# Mutating a minibinder against a Knr4/Smi1-like protein

The target was a Knr4/Smi1-like domain-containing protein from Lachnospiraceae.

Target sequence: MDSLNFKNMIKEFSNKRPLLLSLNTDQKAAEEMITDVEKYYDIKLPKQYKEFVKDYGGGYFGFIVVFSCDHNSMFYIKDNVAKNWIYEKNFIPIIDLETGDFWGFEIKEGICQKTVGLYSHEEDEIQESTMDFFDVLIKYGFKSKI

Starting binder sequence: MRELRRRFRDLIREIVSRAERNGSVDISSVLSDIRRFYRANSPFMSDRTRALFERMYLILEAHRDRGPPLEDVLYLLDIVLDDL

Here is the predicted structure of the unmutated complex.
Amino acid sequence: MDSLNFKNMIKEFSNKRPLLLSLNTDQKAAEEMITDVEKYYDIKLPKQYKEFVKDYGGGYFGFIVVFSCDHNSMFYIKDNVAKNWIYEKNFIPIIDLETGDFWGFEIKEGICQKTVGLYSHEEDEIQESTMDFFDVLIKYGFKSKI
Amino acid sequence: MRELRRRFRDLIREIVSRAERNGSVDISSVLSDIRRFYRANSPFMSDRTRALFERMYLILEAHRDRGPPLEDVLYLLDIVLDDL
């Protein structure tokens, strides 16, 4: 979904279901925090993820966790995602389902793809999807039936 | 097999009944009931159900002193129920 629709849905859920986003979020990312993460993994992060961490910070998001660029958080991506994910699977976990499974971005030539994939720890495989980052946040963070 | 879902639904009905009788939600009572249910039943839950349950508890605990409306509490409980 696009940025305007995402912002509108966040506002609607915050008003109608105030408990869903009531936990403290990570620090909103400055541009240099994002660049530091990109340099560390030698990747380009997607526009939607960068927008999210700039505007919302990351960490707790309803029923999921979004790894963030906040180096003071227990959800800091560099503390939660080893580089071997990129080298061995061409994938960077971004959303922690807290089961051993992750939503994340597939990587082609150092560039994160726009659509998300689902890593299954039981199968040790990434399942492709047609959802983008904002779609997954709404569907799995809020358990919304979009 | 679906006994766990039925037991949780029965707990939700009790929470609703108590809140309607009292005119408000007692979050501390809800937290106590949920914790007791989880302790007794978590070995029989999937990893996903346990994760949802723990997140629901964390959210409700953060509101212990605020008294959210019954509708908001039920929304969270129903998400966990749907996964059981």
């Amino acid at each position: 979904m696009d940025s305007l629709n995402f912002k509108n849905m966040i506002k609607e859920f915050s008003n109608k279901r105030p408990l869903l986003l009531s936990l403290n979020t990570d620090q909103k990312a400055a541009e240099e925090m994002i660049t530091d993460v990109e340099k560390y993994y030698d990747i380009k992060l997607p526009k939607q993820y960068k927008e999210f961490v700039k505007d919302y910070g990351g960490g707790y998001f309803g029923f999921i966790v979004v790894f963030s660029c906040d180096h003071n958080s227990m959800f800091y991506i560099k503390d939660n995602v080893a580089k071997n994910w990129i080298y061995e699977k061409n994938f960077i976990p971004i959303i922690d389902l807290e089961t051993g499974d992750f939503w994340g971005f597939e990587i082609k030539e150092g560039i994160c793809q726009k659509t998300v994939g689902l890593y299954s720890h039981e199968e040790d495989e990434i399942q492709e999807s047609t959802m983008d980052f904002f779609d997954v946040l709404i569907k799995y963070g809020f358990k919304s039936k979009i | 097999m679906r006994e766990l879902r039925r037991r949780f639904r029965d707990l939700i009905r009790e929470i609703v009944s108590r809140a309607e009788r009292n005119g408000s939600v007692d979050i501390s009572s809800v937290l106590s009931d949920i914790r007791r249910f989880y302790r007794a039943n978590s070995p029989f839950m999937s990893d996903r159900t346990r994760a949802l349950f723990e997140r629901m508890y964390l959210i409700l605990e953060a509101h212990r002193d605020r008294g959210p409306p019954l509708e908001d509490v039920l929304y969270l409980l129903d998400i966990v129920l749907d996964d059981l």

All structures and binding changes here were computed rather than measured, and reflect how a structure prediction model judged each variant's interface.

## Trial 1: serine in place of Asp72

In silico, serine in place of the binder's Asp72 left affinity about the same. Aspartate, on the fourth helix, had rested against the target's Pro18 and Leu19, while the shorter serine kept only Leu19. Neither the charge nor the proline contact seemed essential. The starting design remained the incumbent, the best design so far.

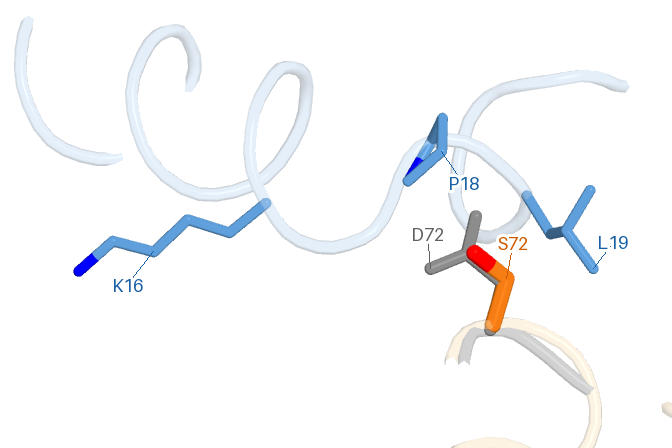
Serine in place of Asp72, with the old side chain gray, the new one orange and the target's Lys16, Pro18 and Leu19 blue. Dashes in these pictures mark polar contacts in a single prediction; a bond that most other predictions lack is treated as absent in the text.

## Trial 2: lysine in place of Arg66, histidine in place of Tyr75

Together, these mutations enhanced predicted affinity, and both were carried forward. Binder position 66, in a loop, had no lasting contact with the target either way. Tyr75 had lain against the target's Arg17 and Leu20 and hydrogen-bonded to the backbone of Phe142, whereas histidine bonded to the backbone of Lys16.

Elsewhere, the binder's Ile79 gained contact with the target's Arg17, and Val80 with Phe63. The binder's Pro68 left the target's Leu19, and its Arg48 came near the like-charged Lys143. A smaller ring may have let the fourth helix settle differently, but neither mutation could be credited alone.

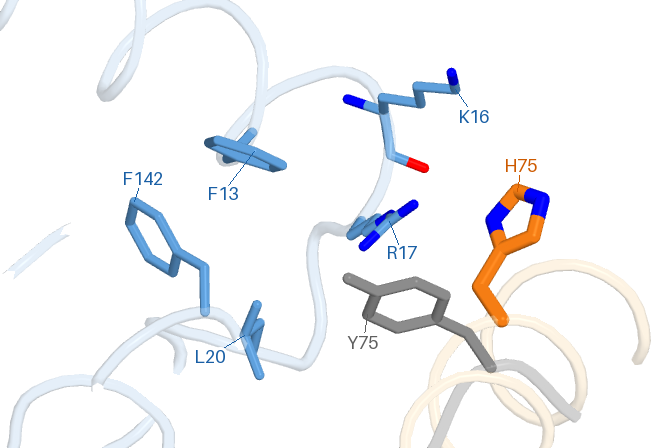
Histidine in place of Tyr75, with the target's Lys16, Arg17, Leu20 and Phe142.

## Trial 3: asparagine in place of His63

With asparagine in place of His63, predicted binding moved upward, and the variant became the incumbent. Both side chains, on the binder's third helix, touched the target's Leu19, but asparagine added a hydrogen bond to Ser22. A small amide is a natural partner for a serine, and this probably explained the gain.

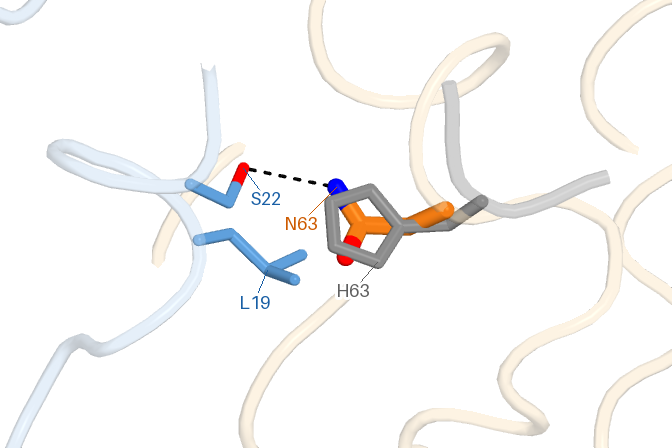
Asparagine in place of His63, with the target's Leu19 and Ser22.

## Trial 4: serine in place of Asp10

The model suggested that serine in place of Asp10 would not alter affinity. This position lay on the binder's first helix, away from the interface, and neither residue held any contact with the target. The incumbent kept its aspartate.

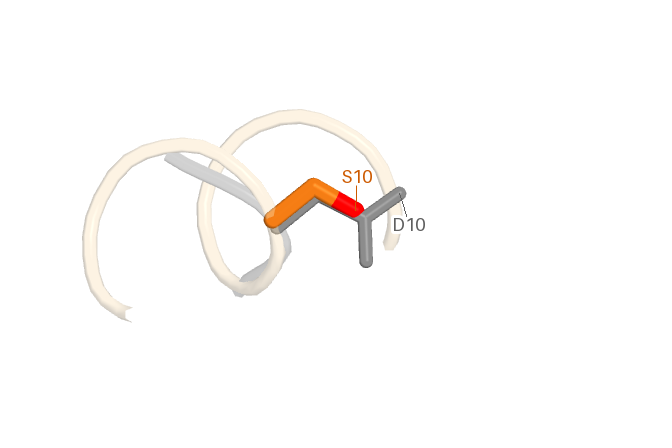
Serine in place of Asp10, with no target residue close enough to be drawn.

## Trial 5: alanine in place of Leu52

The alanine substitution raised predicted affinity and joined the incumbent. Leu52, on the binder's third helix, had pressed against the target's Phe63, while alanine only grazed Phe63 and Lys143. No new interaction accounted for the gain. One possibility was that leucine had crowded this spot.

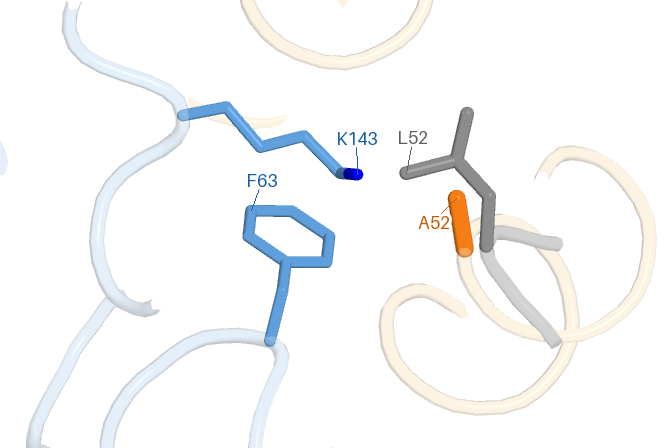
Alanine in place of Leu52, with the target's Phe63 and Lys143.

## Trial 6: lysine in place of Ala52, leucine in place of Asp83

For this pair, predicted binding went sharply downward, and both mutations were dropped. Lysine put a long side chain back against the target's Phe63. Asp83, on the binder's fourth helix, had formed a salt bridge with the target's Lys143, but leucine found no regular partner. The binder's Ile79 also lost Lys143, and Arg48 moved away from it. Added bulk, added positive charge and the lost bridge could each have contributed.

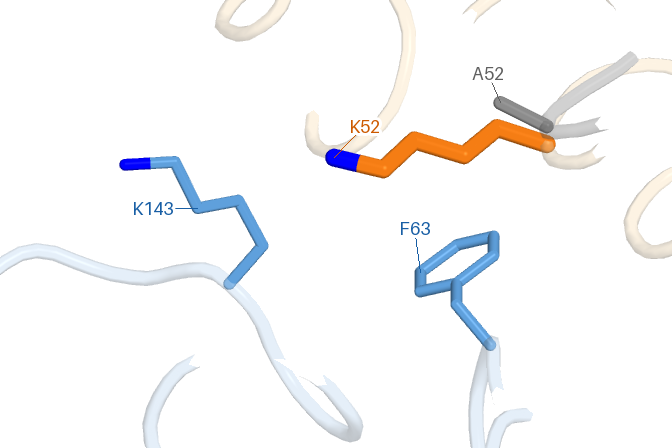
Lysine in place of Ala52, with the target's Phe63 and Lys143.

## Trial 7: tyrosine in place of Asp83

In silico, tyrosine in place of Asp83 lowered affinity, so the incumbent stood. The ring still lay against the target's Lys143 but could not form aspartate's salt bridge. The binder's Arg48 shifted from Lys143 toward the target's Thr99, and its Leu76 lost the target's Leu19. Touching the lysine was apparently no substitute for pairing with its charge.

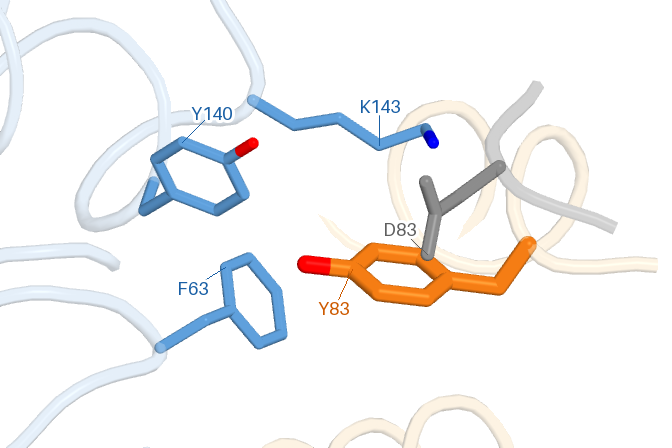
Tyrosine in place of Asp83, with the target's Phe63, Tyr140 and Lys143.

## Trial 8: threonine in place of Ile79

The threonine substitution was neutral for predicted affinity and was not kept. From the binder's fourth helix, Ile79 had touched the target's Arg17, Leu20, Phe63 and Lys143. Threonine, which also branches close to the backbone, kept Phe63 and Lys143 and hydrogen-bonded to Arg17. That bond may have offset the loss of Leu20.

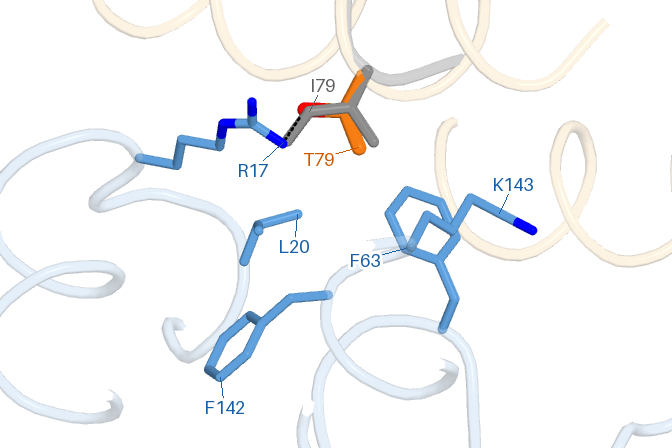
Threonine in place of Ile79, with the target's Arg17, Leu20, Phe63 and Lys143.

## Trial 9: glutamine in place of Ile79

With glutamine here, predicted binding fell steeply, and isoleucine stayed. Glutamine retained the target's Leu20 and Phe63 and bonded to the backbone of Phe142, but gave up Arg17 and Lys143. A long, flexible polar side chain probably fitted this partly hydrophobic site less well than a compact one, even with a new hydrogen bond.

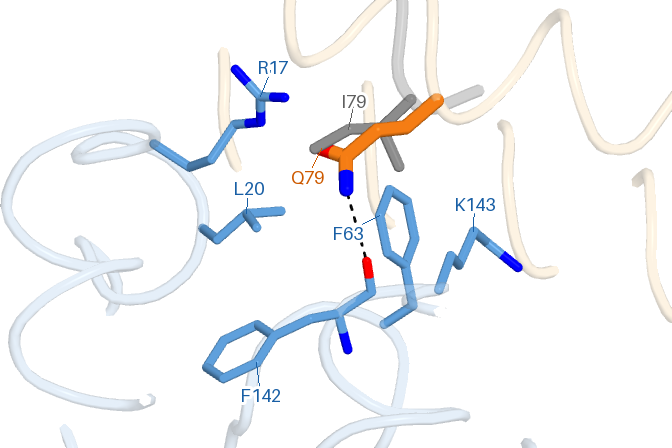
Glutamine in place of Ile79, with the target's Arg17, Leu20, Phe63, Phe142 and Lys143.

## Trial 10: leucine in place of Asp72

The model gave leucine in place of Asp72 a much lower affinity, and it was discarded. Where aspartate had met the target's Pro18 and Leu19, leucine met Leu20, Leu23 and Phe63. The binder also lost the bond from His75 to the target's Lys16 and the contact from Leu76 to Leu19. Since serine had been tolerated, lost charge was an unlikely cause. More probably, leucine drew the binder into a poorer pose.

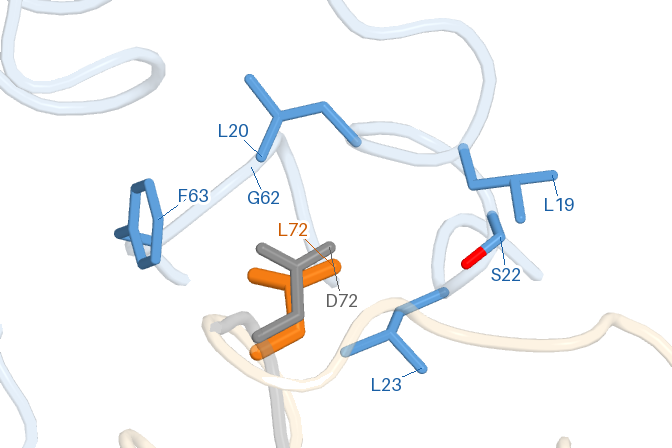
Leucine in place of Asp72, with the old binder laid onto the new pose and the target's Leu19, Leu20, Leu23 and Phe63.

## Trial 11: lysine in place of Asp83

The lysine substitution reduced predicted affinity and was set aside. It touched the target's Phe63 and bonded to the backbone of Lys143, but the salt bridge was gone. The binder's Ile79 lost Lys143 too, and Arg48 again shifted toward the target's Thr99. As with tyrosine, new contacts did not seem to repay the loss of the negative charge.

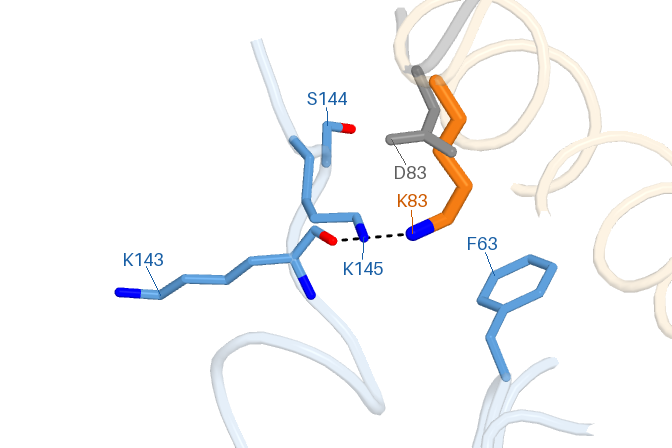
Lysine in place of Asp83, with the target's Phe63, Lys143, Ser144 and Lys145.

## Trial 12: arginine in place of Val73

With arginine in place of Val73, predicted binding dropped heavily, leaving the incumbent unchanged. Valine, on the binder's fourth helix, had only brushed the target's Leu19. The variant could not be placed reliably on the target, so its contacts offered no explanation. A large charged residue may have disturbed either the approach to Leu19 or the binder's own packing.

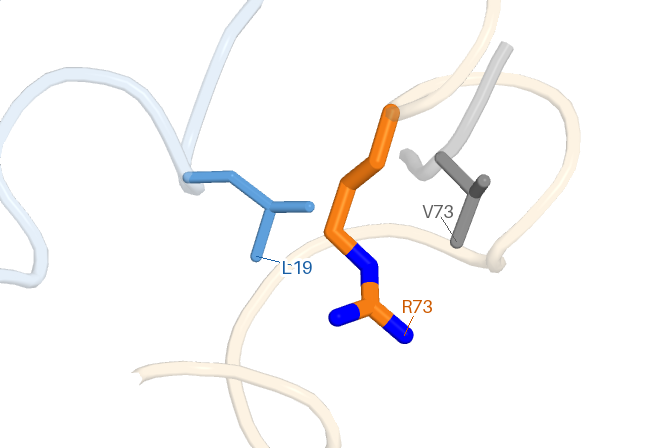
Arginine in place of Val73, with the variant laid onto the earlier design's pose beside the target's Leu19.

## Trial 13: glutamate in place of Ala52

In silico, glutamate in place of Ala52 weakened binding, and alanine was retained. Glutamate pressed against the target's Phe63 and Lys143 and formed a salt bridge with the lysine, while the binder's Asp83 lost its packing against that residue. The two acids may have competed for one partner. Leucine had also done worse than alanine, which suggested a preference for small size.

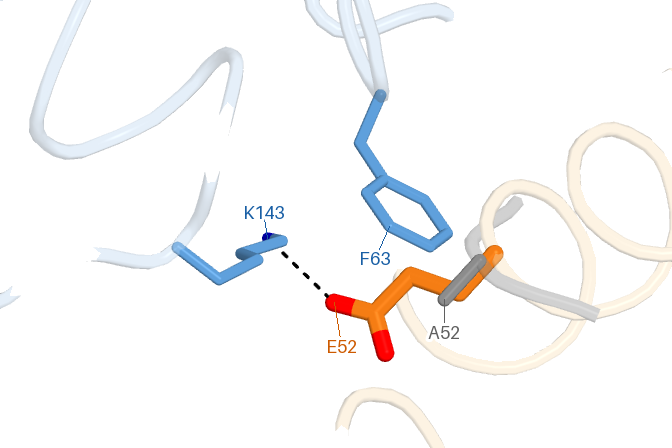
Glutamate in place of Ala52, with the target's Phe63 and Lys143.

## Trial 14: glutamine in place of Ile59

The glutamine substitution greatly reduced predicted affinity and was not adopted. Ile59, on the binder's third helix, had nestled against the target's Leu19 and Leu23, and without it the model found no convincing binding arrangement. Burying an amide against leucines strips away water without replacing its hydrogen bonds, a likely reason for the loss.

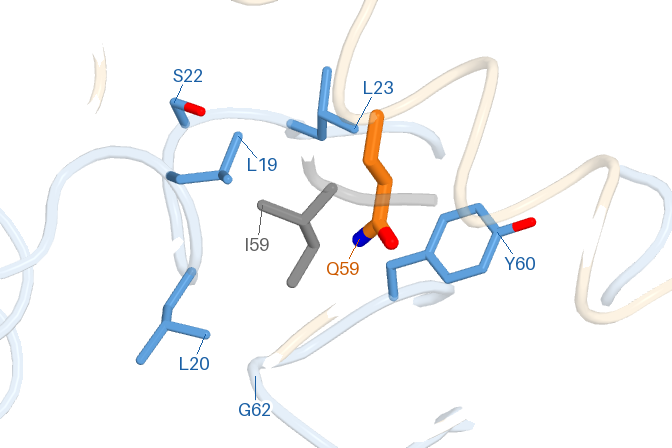
Glutamine in place of Ile59, with the target's Leu19, Leu20, Leu23 and Tyr60.

## Trial 15: lysine in place of Arg48

With lysine in place of Arg48, predicted binding moved neither up nor down, and arginine stayed. On the binder's third helix, arginine had sat near the target's like-charged Lys143, whereas lysine just skimmed Thr99 and Lys143. Both are positive, so the trial did not show what removing the charge would do.

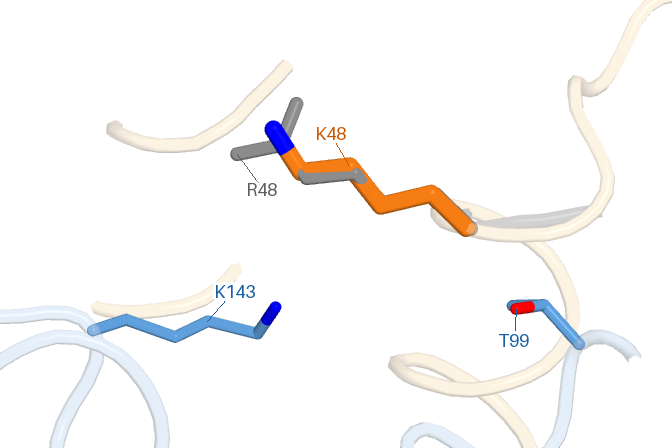
Lysine in place of Arg48, with the target's Thr99 and Lys143.

## Trial 16: leucine in place of His75

In the model, leucine in place of His75 made little difference to affinity, and histidine remained. Leucine could not make the hydrogen bond to the backbone of the target's Lys16, and only lightly touched Lys16 and Arg17. That bond therefore seemed dispensable, and was unlikely by itself to explain the gain in trial 2.

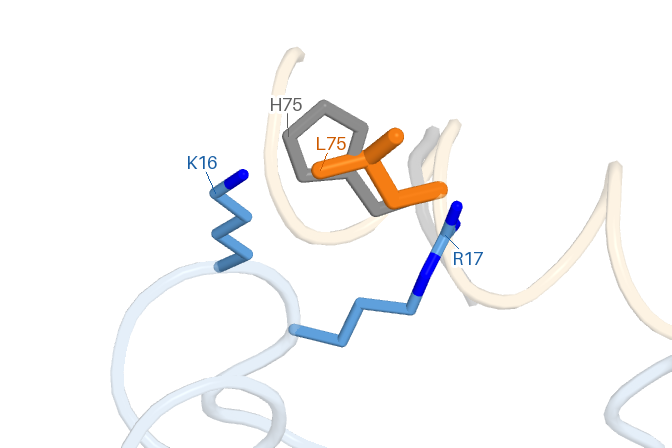
Leucine in place of His75, with the target's Lys16 and Arg17.

## Trial 17: lysine in place of Asp47

This substitution was neutral for predicted affinity and was not carried forward. Both residues, on the binder's third helix, rested on the target's Thr99, and lysine added a hydrogen bond to His121. Tolerance of a reversed charge suggested an exposed position, where water competes for such bonds.

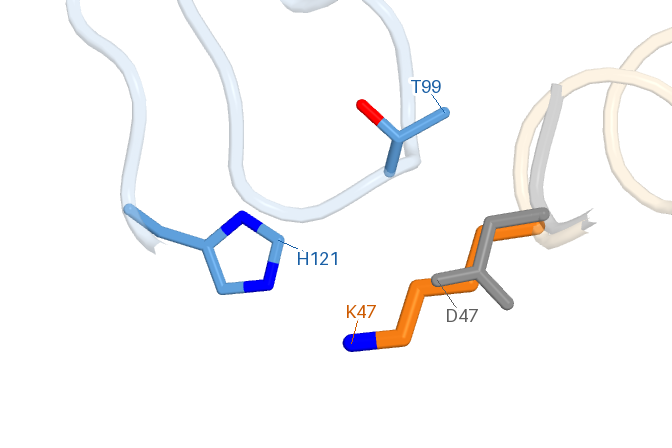
Lysine in place of Asp47, with the target's Thr99 and His121.

## Trial 18: glutamate in place of Ile79

With glutamate in place of Ile79, predicted binding went downward, and the incumbent held. Glutamate formed a salt bridge with the target's Arg17 and kept Phe63 and Lys143, but lost Leu20. The binder's Arg48 also moved away from Lys143. Threonine had given up Leu20 without penalty, so the likelier problem, as with glutamine, was a longer polar side chain beside Phe63.

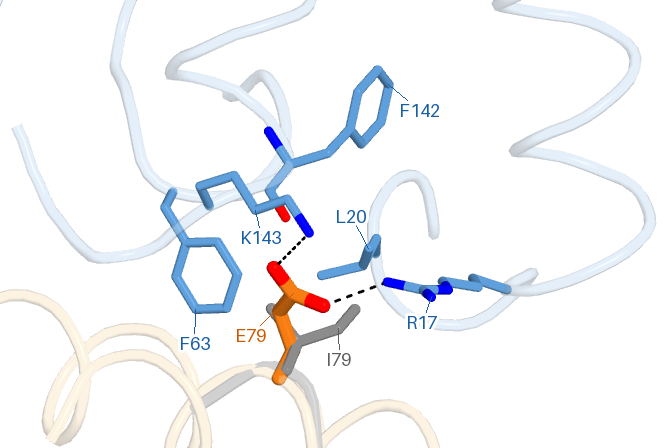
Glutamate in place of Ile79, with the target's Arg17, Leu20, Phe63 and Lys143.

## Trial 19: serine in place of Arg55, aspartate in place of Val80

In silico, this pair lowered affinity severely, and neither mutation was kept. The binder's Arg55 had lain against the target's Tyr60 and Phe63, bonded to the backbones of Gly62 and Ile64, and formed a salt bridge with Glu98. Its Val80 had also touched Phe63. The variant had no dependable pose. Serine was probably too short to replace arginine, and aspartate ill suited to an aromatic face, but their effects could not be separated.

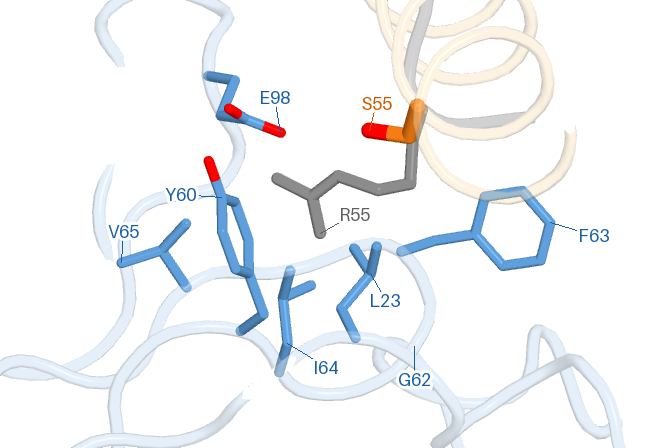
Serine in place of Arg55, with the variant laid onto the earlier design's pose beside the target's Tyr60, Gly62, Phe63, Ile64 and Glu98.

## The final design

The best design was the incumbent from trial 5, carrying alanine in place of Leu52, asparagine in place of His63, lysine in place of Arg66 and histidine in place of Tyr75. It was predicted to bind far better than the starting design, with a confidently modelled interface.

Final binder sequence: MRELRRRFRDLIREIVSRAERNGSVDISSVLSDIRRFYRANSPFMSDRTRAAFERMYLILEANRDKGPPLEDVLHLLDIVLDDL

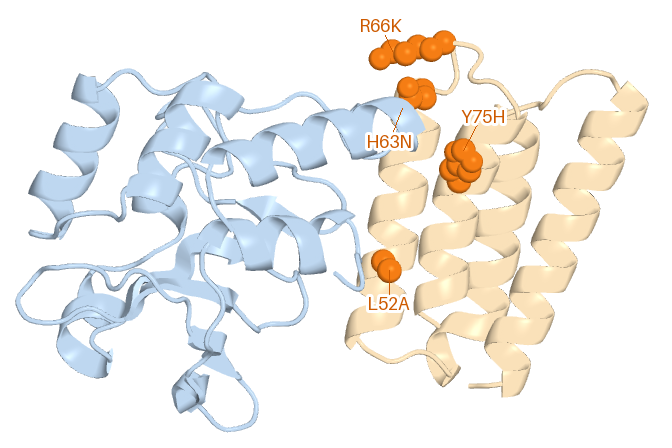
The whole final complex, with the target pale blue, the binder pale orange and the side chains that differ from the start as orange spheres.

## What the target wants from a binder

The predictions favored a binder whose third and fourth helices covered the target's Leu19, Leu20, Leu23, Tyr60 and Phe63. Binder position 59 wanted a hydrophobic side chain, and position 79 a compact, branched one such as isoleucine or threonine. Leu58, Leu76 and Val80 added nonpolar contacts, though none was tested alone.

Around that patch, the predictions favored asparagine at binder position 63 for the target's Ser22, aspartate at 83 for its Lys143, and alanine at 52. Arginine at 55, reaching the target's backbone and Glu98, looked worth preserving, although it was only changed in a pair. Binder positions 47, 48 and 75 tolerated the alternatives tried, and 72 accepted aspartate or serine.

The predictions disfavored long polar side chains at binder positions 59 and 79, bulk at 52, leucine at 72, arginine at 73 and loss of the acid at 83. A new hydrogen bond or salt bridge was no guarantee of better predicted binding, especially when it came at the expense of an existing contact.